The target is a LytR C-terminal domain-containing protein from Pseudonocardiaceae.

Target sequence: MPLRVYNNSTITGLAARGAADFEAAGWTVTDTGGYNGRIPVSTVYYREGTAEKDAADFLADAFGLRAQPRFDGIEDSSPGVIVILTKDYQGA

Starting nanobody, numbered sequentially: QVQLQESGGGLVQAGGSLRLSCAGSGRPLSDFIMAWFRQAPGKEREFVSSISRSGNFTVYRDSVKGRFTIARDNAANAVYLQMNSLKPEDTAVYYCAAINFRRRLKYWGQGTQVTVSS

Folding the sequences together gives this model.
């Protein structure tokens, strides 16, 4: 289950820090970058009705994140869990 | 505090099986995600497998997927790694880890040696 990790904050390096935390917990991160939206809390997004939900729930539990189905603003149809981090992410 | 003690390592021929155990004390392991890591001589410690607190979700390193199975028994305060179809490249010291990232807690065992002869 690949992860893509994005930074929805002004904190430099937040996506890379999150990716390192997730990789230390056995996840594969295939992309990092910025996110130009506004989310209220760091969230793990999954495709509804797929095996991504169980993966997202585990990741959210492990890191104190919110898990939600992908919304229309996430235009990527590729498989995998999308993590968008913001200022509330505490990290490892 | 959590103390972790691995057991079950040893010498086995390629194609063989071993079952590692990790016994916890001090705190319930049910508060933690549990994981196995390994470190071969001259290599960095690498992830092997992890399991959610309830045991309902597992993650595996690609090279062990289908051969290794992680399981936990929260009532026994233990986690296990069943290793089947062992290969010489699986030779390493295997470490059990208890992780709670939200509480910033990580504990390691002392390790158990697994040696797979060709």
């Amino acid at each position: 289950m690949p992860l893509r990790v994005y930074n929805n904050s002004t904190i430099t390096g937040l996506a890379a820090r999150g990716a390192a935390d997730f990789e230390a917990a056995g996840w594969t991160v295939t992309d990092t970058g910025g996110y130009n939206g506004r989310i209220p809390v760091s969230t793990v997004y999954y495709r509804e009705g797929t095996a991504e939900k169980d993966a997202a729930d585990f990741l959210a539990d492990a890191f104190g994140l919110r898990a939600q189905p992908r919304f229309d603003g996430i235009e990527d149809s590729s498989p995998g869990v999308i993590v968008i981090l913001t200022k509330d992410y505490q990290g490892a | 505090q959590v103390q972790l003690q691995e057991s079950g390592g040893g010498l086995v021929q390629a194609g063989g099986s071993l079952r590692l155990s990790c016994a916890g004390s001090g705190r319930p392991l049910s508060d933690f995600i549990m994981a196995w890591f390994r470190q071969a001589p001259g290599k960095e410690r690498e992830f092997v497998s992890s399991i959610s607190r309830s045991g309902n979700f597992t993650v595996y390193r690609d090279s062990v997927k289908g051969r290794f199975t992680i399981a936990r028994d929260n009532a026994a305060n233990a986690v296990y790694l069943q290793m089947n179809s062992l290969k010489p490249e699986d030779t390493a010291v295997y470490y059990c880890a208890a992780i709670n990232f939200r509480r910033r807690l990580k504990y390691w065992g002392q390790g158990t040696q697994v040696t797979v002869s060709s």

All structures and binding outcomes here are computed predictions, and none has been measured.

The first design makes the replacement S50R in CDR2, where the serine only grazes target A25 and F58. Binding is predicted to be greatly impaired, and the starting design is kept. No reliable pose emerges; a long, charged side chain may not fit beside these nonpolar residues.

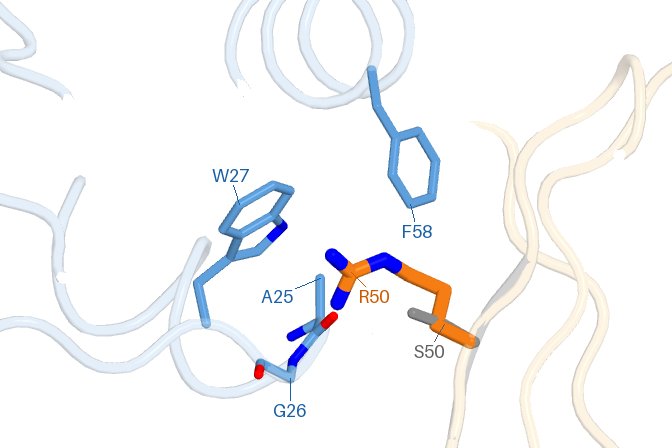
S50R overlaid on the earlier pose near target A25 and F58, with the old side chain gray, the new one orange and target residues blue. Only one of the repeated predictions is pictured each time, with dashes for its possible hydrogen bonds; only those that persist from model to model count as bonds in the text.

F101G and R104G come next, both in CDR3. F101 rests against target A25 and F63, and R104 hydrogen-bonds to target Q90. The variant is modelled to associate far more readily and becomes the best design so far. The pose shifts: G101 forms a backbone-to-backbone hydrogen bond with target D61, while G104 makes no lasting contact. Binder S50 now packs against target F58, and binder R102 against target A60 and D61. Removing bulk may let the loop settle closer, though neither replacement is isolated.

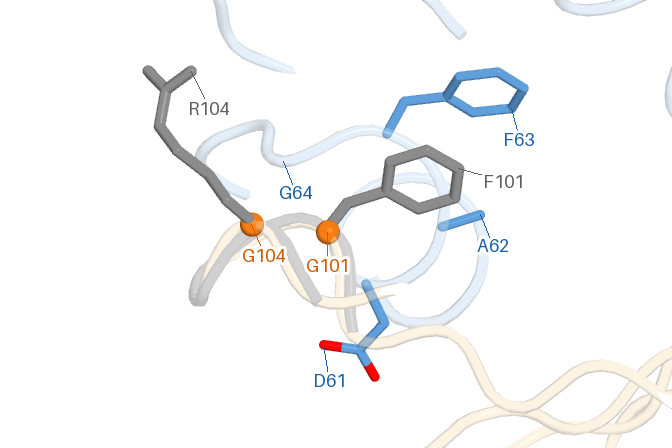
F101G and R104G, with the old binder overlaid on the new pose near target D61, A62, F63 and G64.

N100F replaces a CDR3 asparagine that only brushes target D61. In silico this is a large downgrade, and it is dropped. No dependable pose is found, perhaps because the ring disturbs the loop beside binder G101.

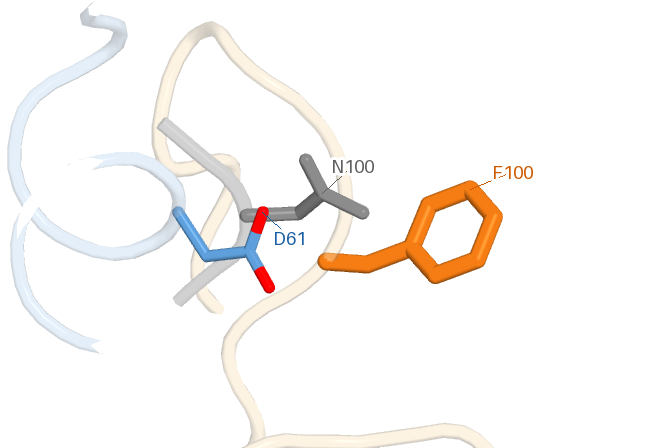
N100F near target D61.

G101H and R102T alter the glycine bonded to the backbone of target D61 and the arginine that salt-bridges D61 and lies against A60 and G64. The prediction is a large loss, so neither is kept. H101 packs against target A62, F63 and G64, T102 scarcely reaches D61, and binder F57 leaves target D54. The new packing apparently cannot replace the lost polar bonds.

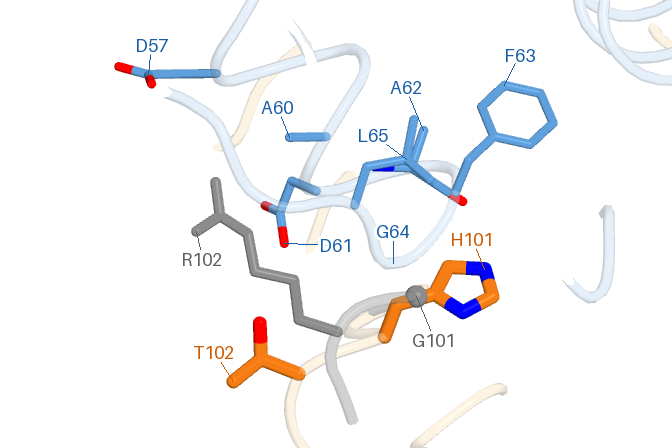
G101H and R102T near target D61, A62, F63 and G64.

F57Y is paired with N100G. CDR2 residue F57 lies against the target helix at D54, A55 and F58, while N100 grazes target D61. Predicted binding weakens sharply, and the pair is discarded. With no reliable pose, the cause is unclear, although both changes tried at binder N100 accompany large losses.

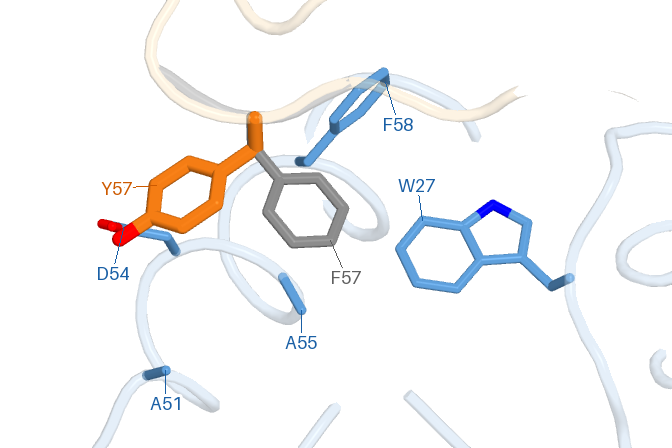
F57Y overlaid on the earlier pose near target D54, A55 and F58.

S50A and R102T shorten the serine that packs against target F58 and the arginine that salt-bridges target D61. Computed binding strength shrinks greatly, and both are rejected. A50 hardly meets F58, and T102 only skims target A60, D61 and G64. Threonine lacks arginine's reach and charge, which probably contributes.

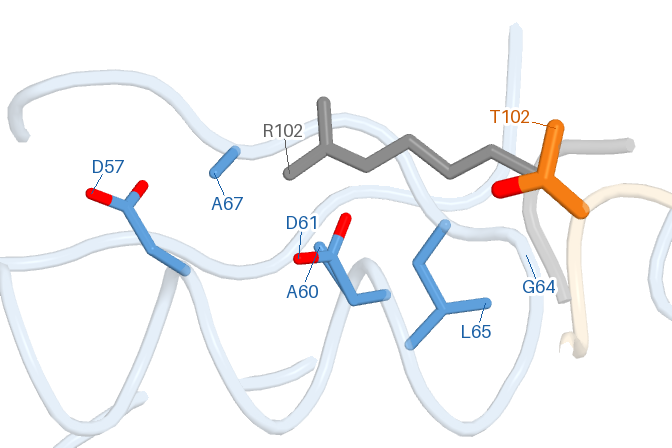
R102T near target A60, D61 and G64.

The CDR2 replacements S52V and V59E affect residues that both contact target F58, with V59 also covering target G26 and W27. A severe impairment is predicted, and neither is retained. No credible pose results. A carboxylate may be poorly tolerated on this largely nonpolar patch, or the branched valine may crowd F58.

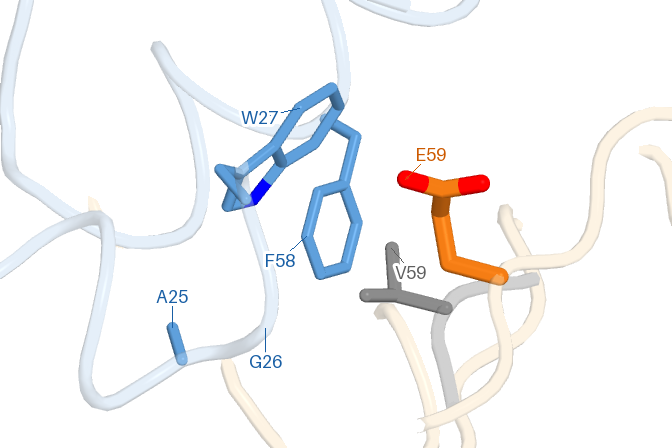
V59E near target G26, W27 and F58.

The next design combines N56H, V59N and G104R. N56 grazes target D54, V59 lies against target G26, W27 and F58, and G104 has no stable partner. The variant is expected to associate more readily and becomes the best design so far. H56 still only grazes D54, N59 packs against G26 alone, and R104 finds no partner. Binder R53 also loses its salt bridge to target D61, so the contacts do not explain the gain.

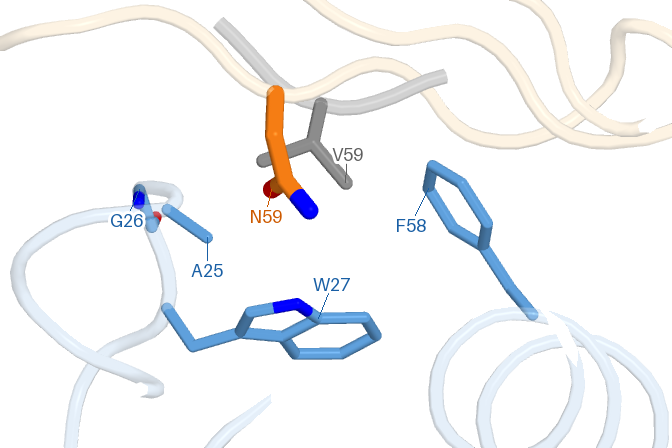
V59N near target G26, W27 and F58.

S50T and R102Y follow. S50 sits against target F58, while R102 now salt-bridges target D57 and D61 and extends along A60, G64 and L65. The calculation shows a large downgrade, and both are dropped. T50 still meets F58, but Y102 merely packs against A60 and D61. Although binder R53 regains its bridge to D61, a neutral ring seems a poor partner for these acidic residues.

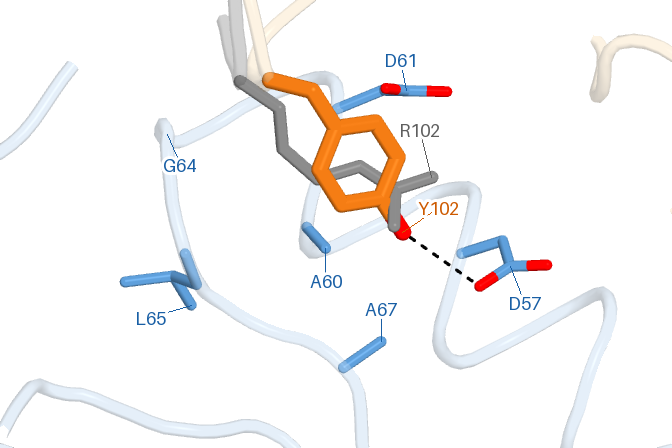
R102Y near target D57, A60 and D61.

R53F changes a CDR2 arginine that, in the current pose, only brushes target D61. The predicted result is a large loss, so the arginine stays. F53 packs against D61, binder F47 reaches target A24, and binder N59 hydrogen-bonds to the backbone of target A25. However, binder I33, S50 and R102 lose contact with target A62, F58 and G64, respectively. The ring may unsettle the interface while removing a useful positive charge.

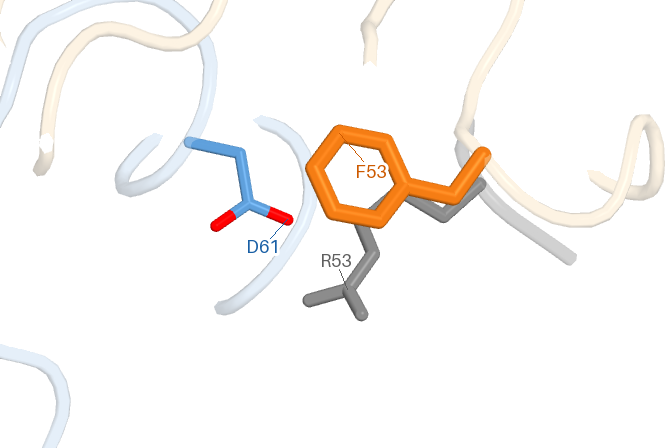
R53F near target D61.

S52M, R53F and F57W are made together in CDR2. S52 contacts target F58, R53 grazes target D61, and F57 covers target D54, A55 and F58. Modelled binding weakens greatly, and none is carried forward. No reliable pose is obtained. R53F is already unfavorable alone, and the larger neighbors may add crowding.

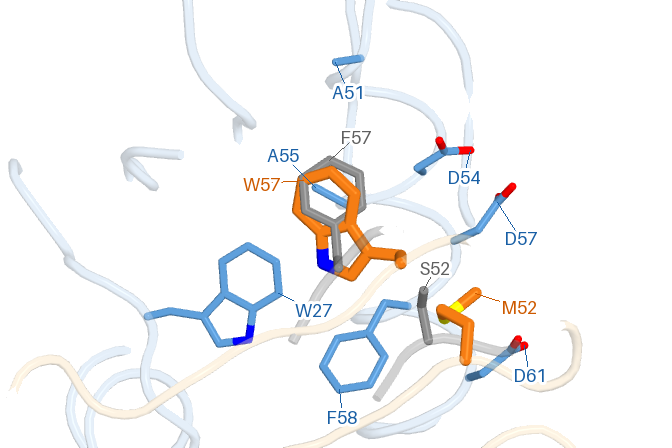
S52M and F57W near target D54, A55, F58 and D61.

I33Y, T58V and R102H span all the CDRs. I33 packs against target F58, D61 and A62, T58 skims target F58, and R102 bridges target D57 and D61. Predicted binding strength falls steeply, and the set is rejected. Y33 keeps F58 and A62 but loses D61, V58 remains peripheral, and H102 offers a hydrogen bond to D61 in place of the salt bridges. Binder R53 and N59 gain contacts, while binder S50 leaves target F58. Losing the arginine is a plausible cause, though it is not isolated.

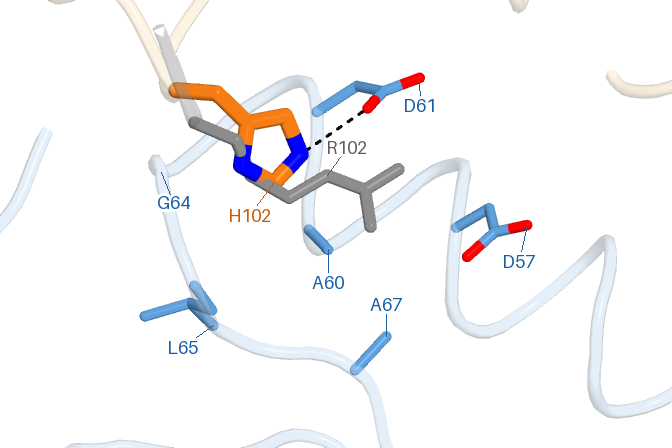
R102H near target D57, A60 and D61.

H56N restores asparagine where the histidine grazes target D54. No net effect on binding is predicted, and H56 is retained. N56 touches D54 just as lightly, suggesting that the earlier gain owes more to V59N, G104R or both.

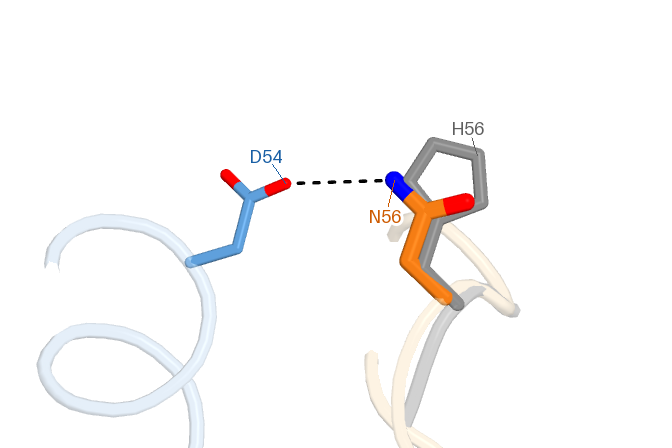
H56N near target D54.

F57Y alone adds a hydroxyl to the ring lying against target D54, A55 and F58. The variant is modelled to associate more readily and becomes the best design so far. Y57 keeps that packing and hydrogen-bonds to the backbone of target A51. Binder S54 and H56 gain hydrogen bonds to target D54, and binder N59 to the backbone of target A25, while binder R102 packs less against target D61. The hydroxyl probably anchors CDR2. This points to N100G in the earlier paired loss, although the background sequence differs.

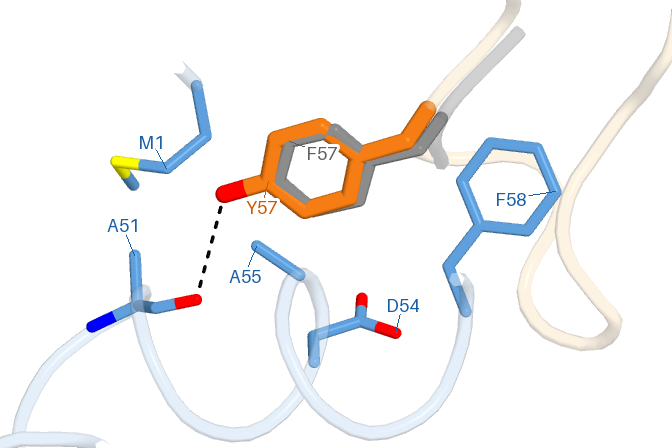
F57Y near target A51, D54, A55 and F58.

R53S and R102K replace arginines that both now salt-bridge target D61, with R102 also bridging target D57. The computation indicates a large downgrade, and neither is kept. S53 scarcely reaches D61, and binder N59 leaves target F58. K102 still bridges D61 and packs against target G64, but loses D57, A60 and L65. Lysine may be unable to match the span of arginine's guanidinium group, though R53S could account for the loss as well.

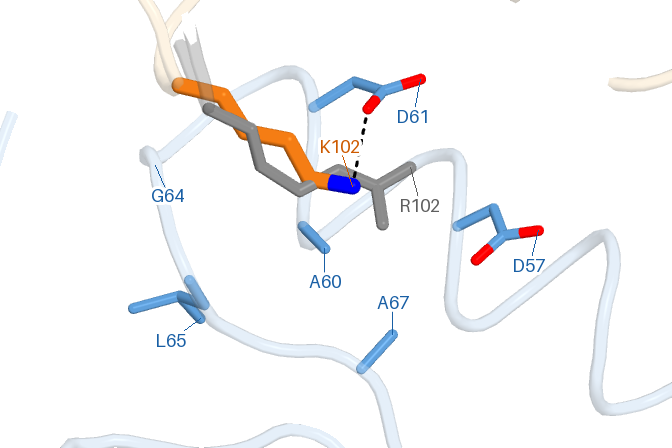
R102K near target D57, D61 and G64.

S50P, S52R and R102G alter the serines against target F58 and the arginine paired with target D57 and D61. The prediction is a large loss, and all are discarded. No dependable pose emerges. Proline may distort the strand, arginine may crowd F58, and glycine cannot form the salt bridges.

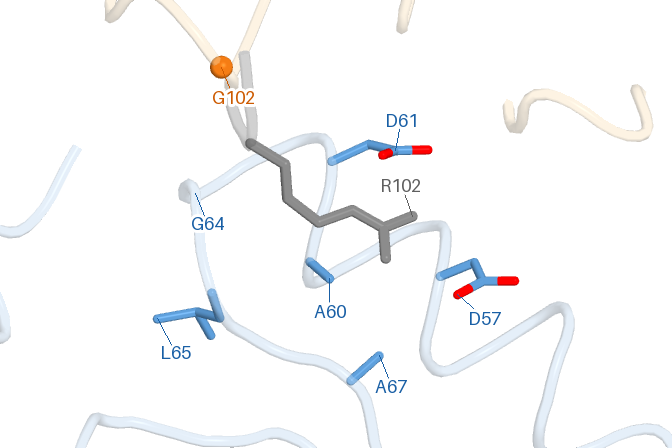
R102G overlaid on the earlier pose near target D57 and D61.

The best design overall carries N56H, F57Y, V59N and F101G, with R104 restored. It has a confidently modelled interface and is predicted to bind far better than the starting nanobody.

Final sequence: QVQLQESGGGLVQAGGSLRLSCAGSGRPLSDFIMAWFRQAPGKEREFVSSISRSGHYTNYRDSVKGRFTIARDNAANAVYLQMNSLKPEDTAVYYCAAINGRRRLKYWGQGTQVTVSS

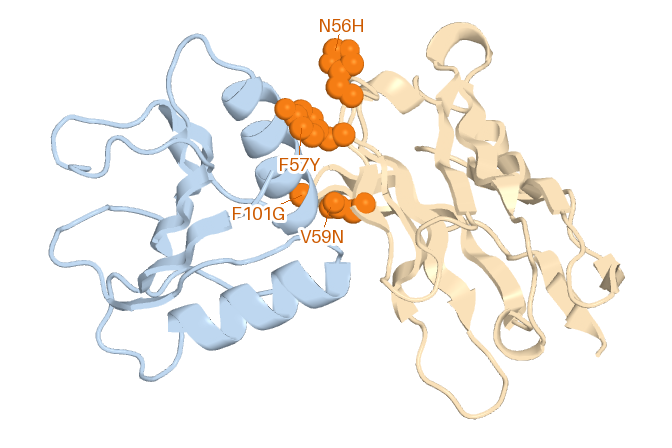
The final complex, with the target pale blue, the binder pale orange and side chains that differ from the start as orange spheres.

The predictions favor a binder that covers target F58 and complements the acidic residues on the same helix. Binder R102 pairs with target D57 and D61, and binder R53 with D61, while glycine at binder position 101 appears to allow a backbone bond to D61. Around target F58, they favor binder I33, the small S50 and S52, and Y57, whose ring packs while its hydroxyl reaches the backbone of target A51. Polar binder residues line the edge, with S54 and H56 at target D54 and N59 at target A25. The predictions disfavor bulk at binder positions 50 and 52, glutamate at 59, and replacing N100 or either bridging arginine, although much of this evidence comes from combined replacements.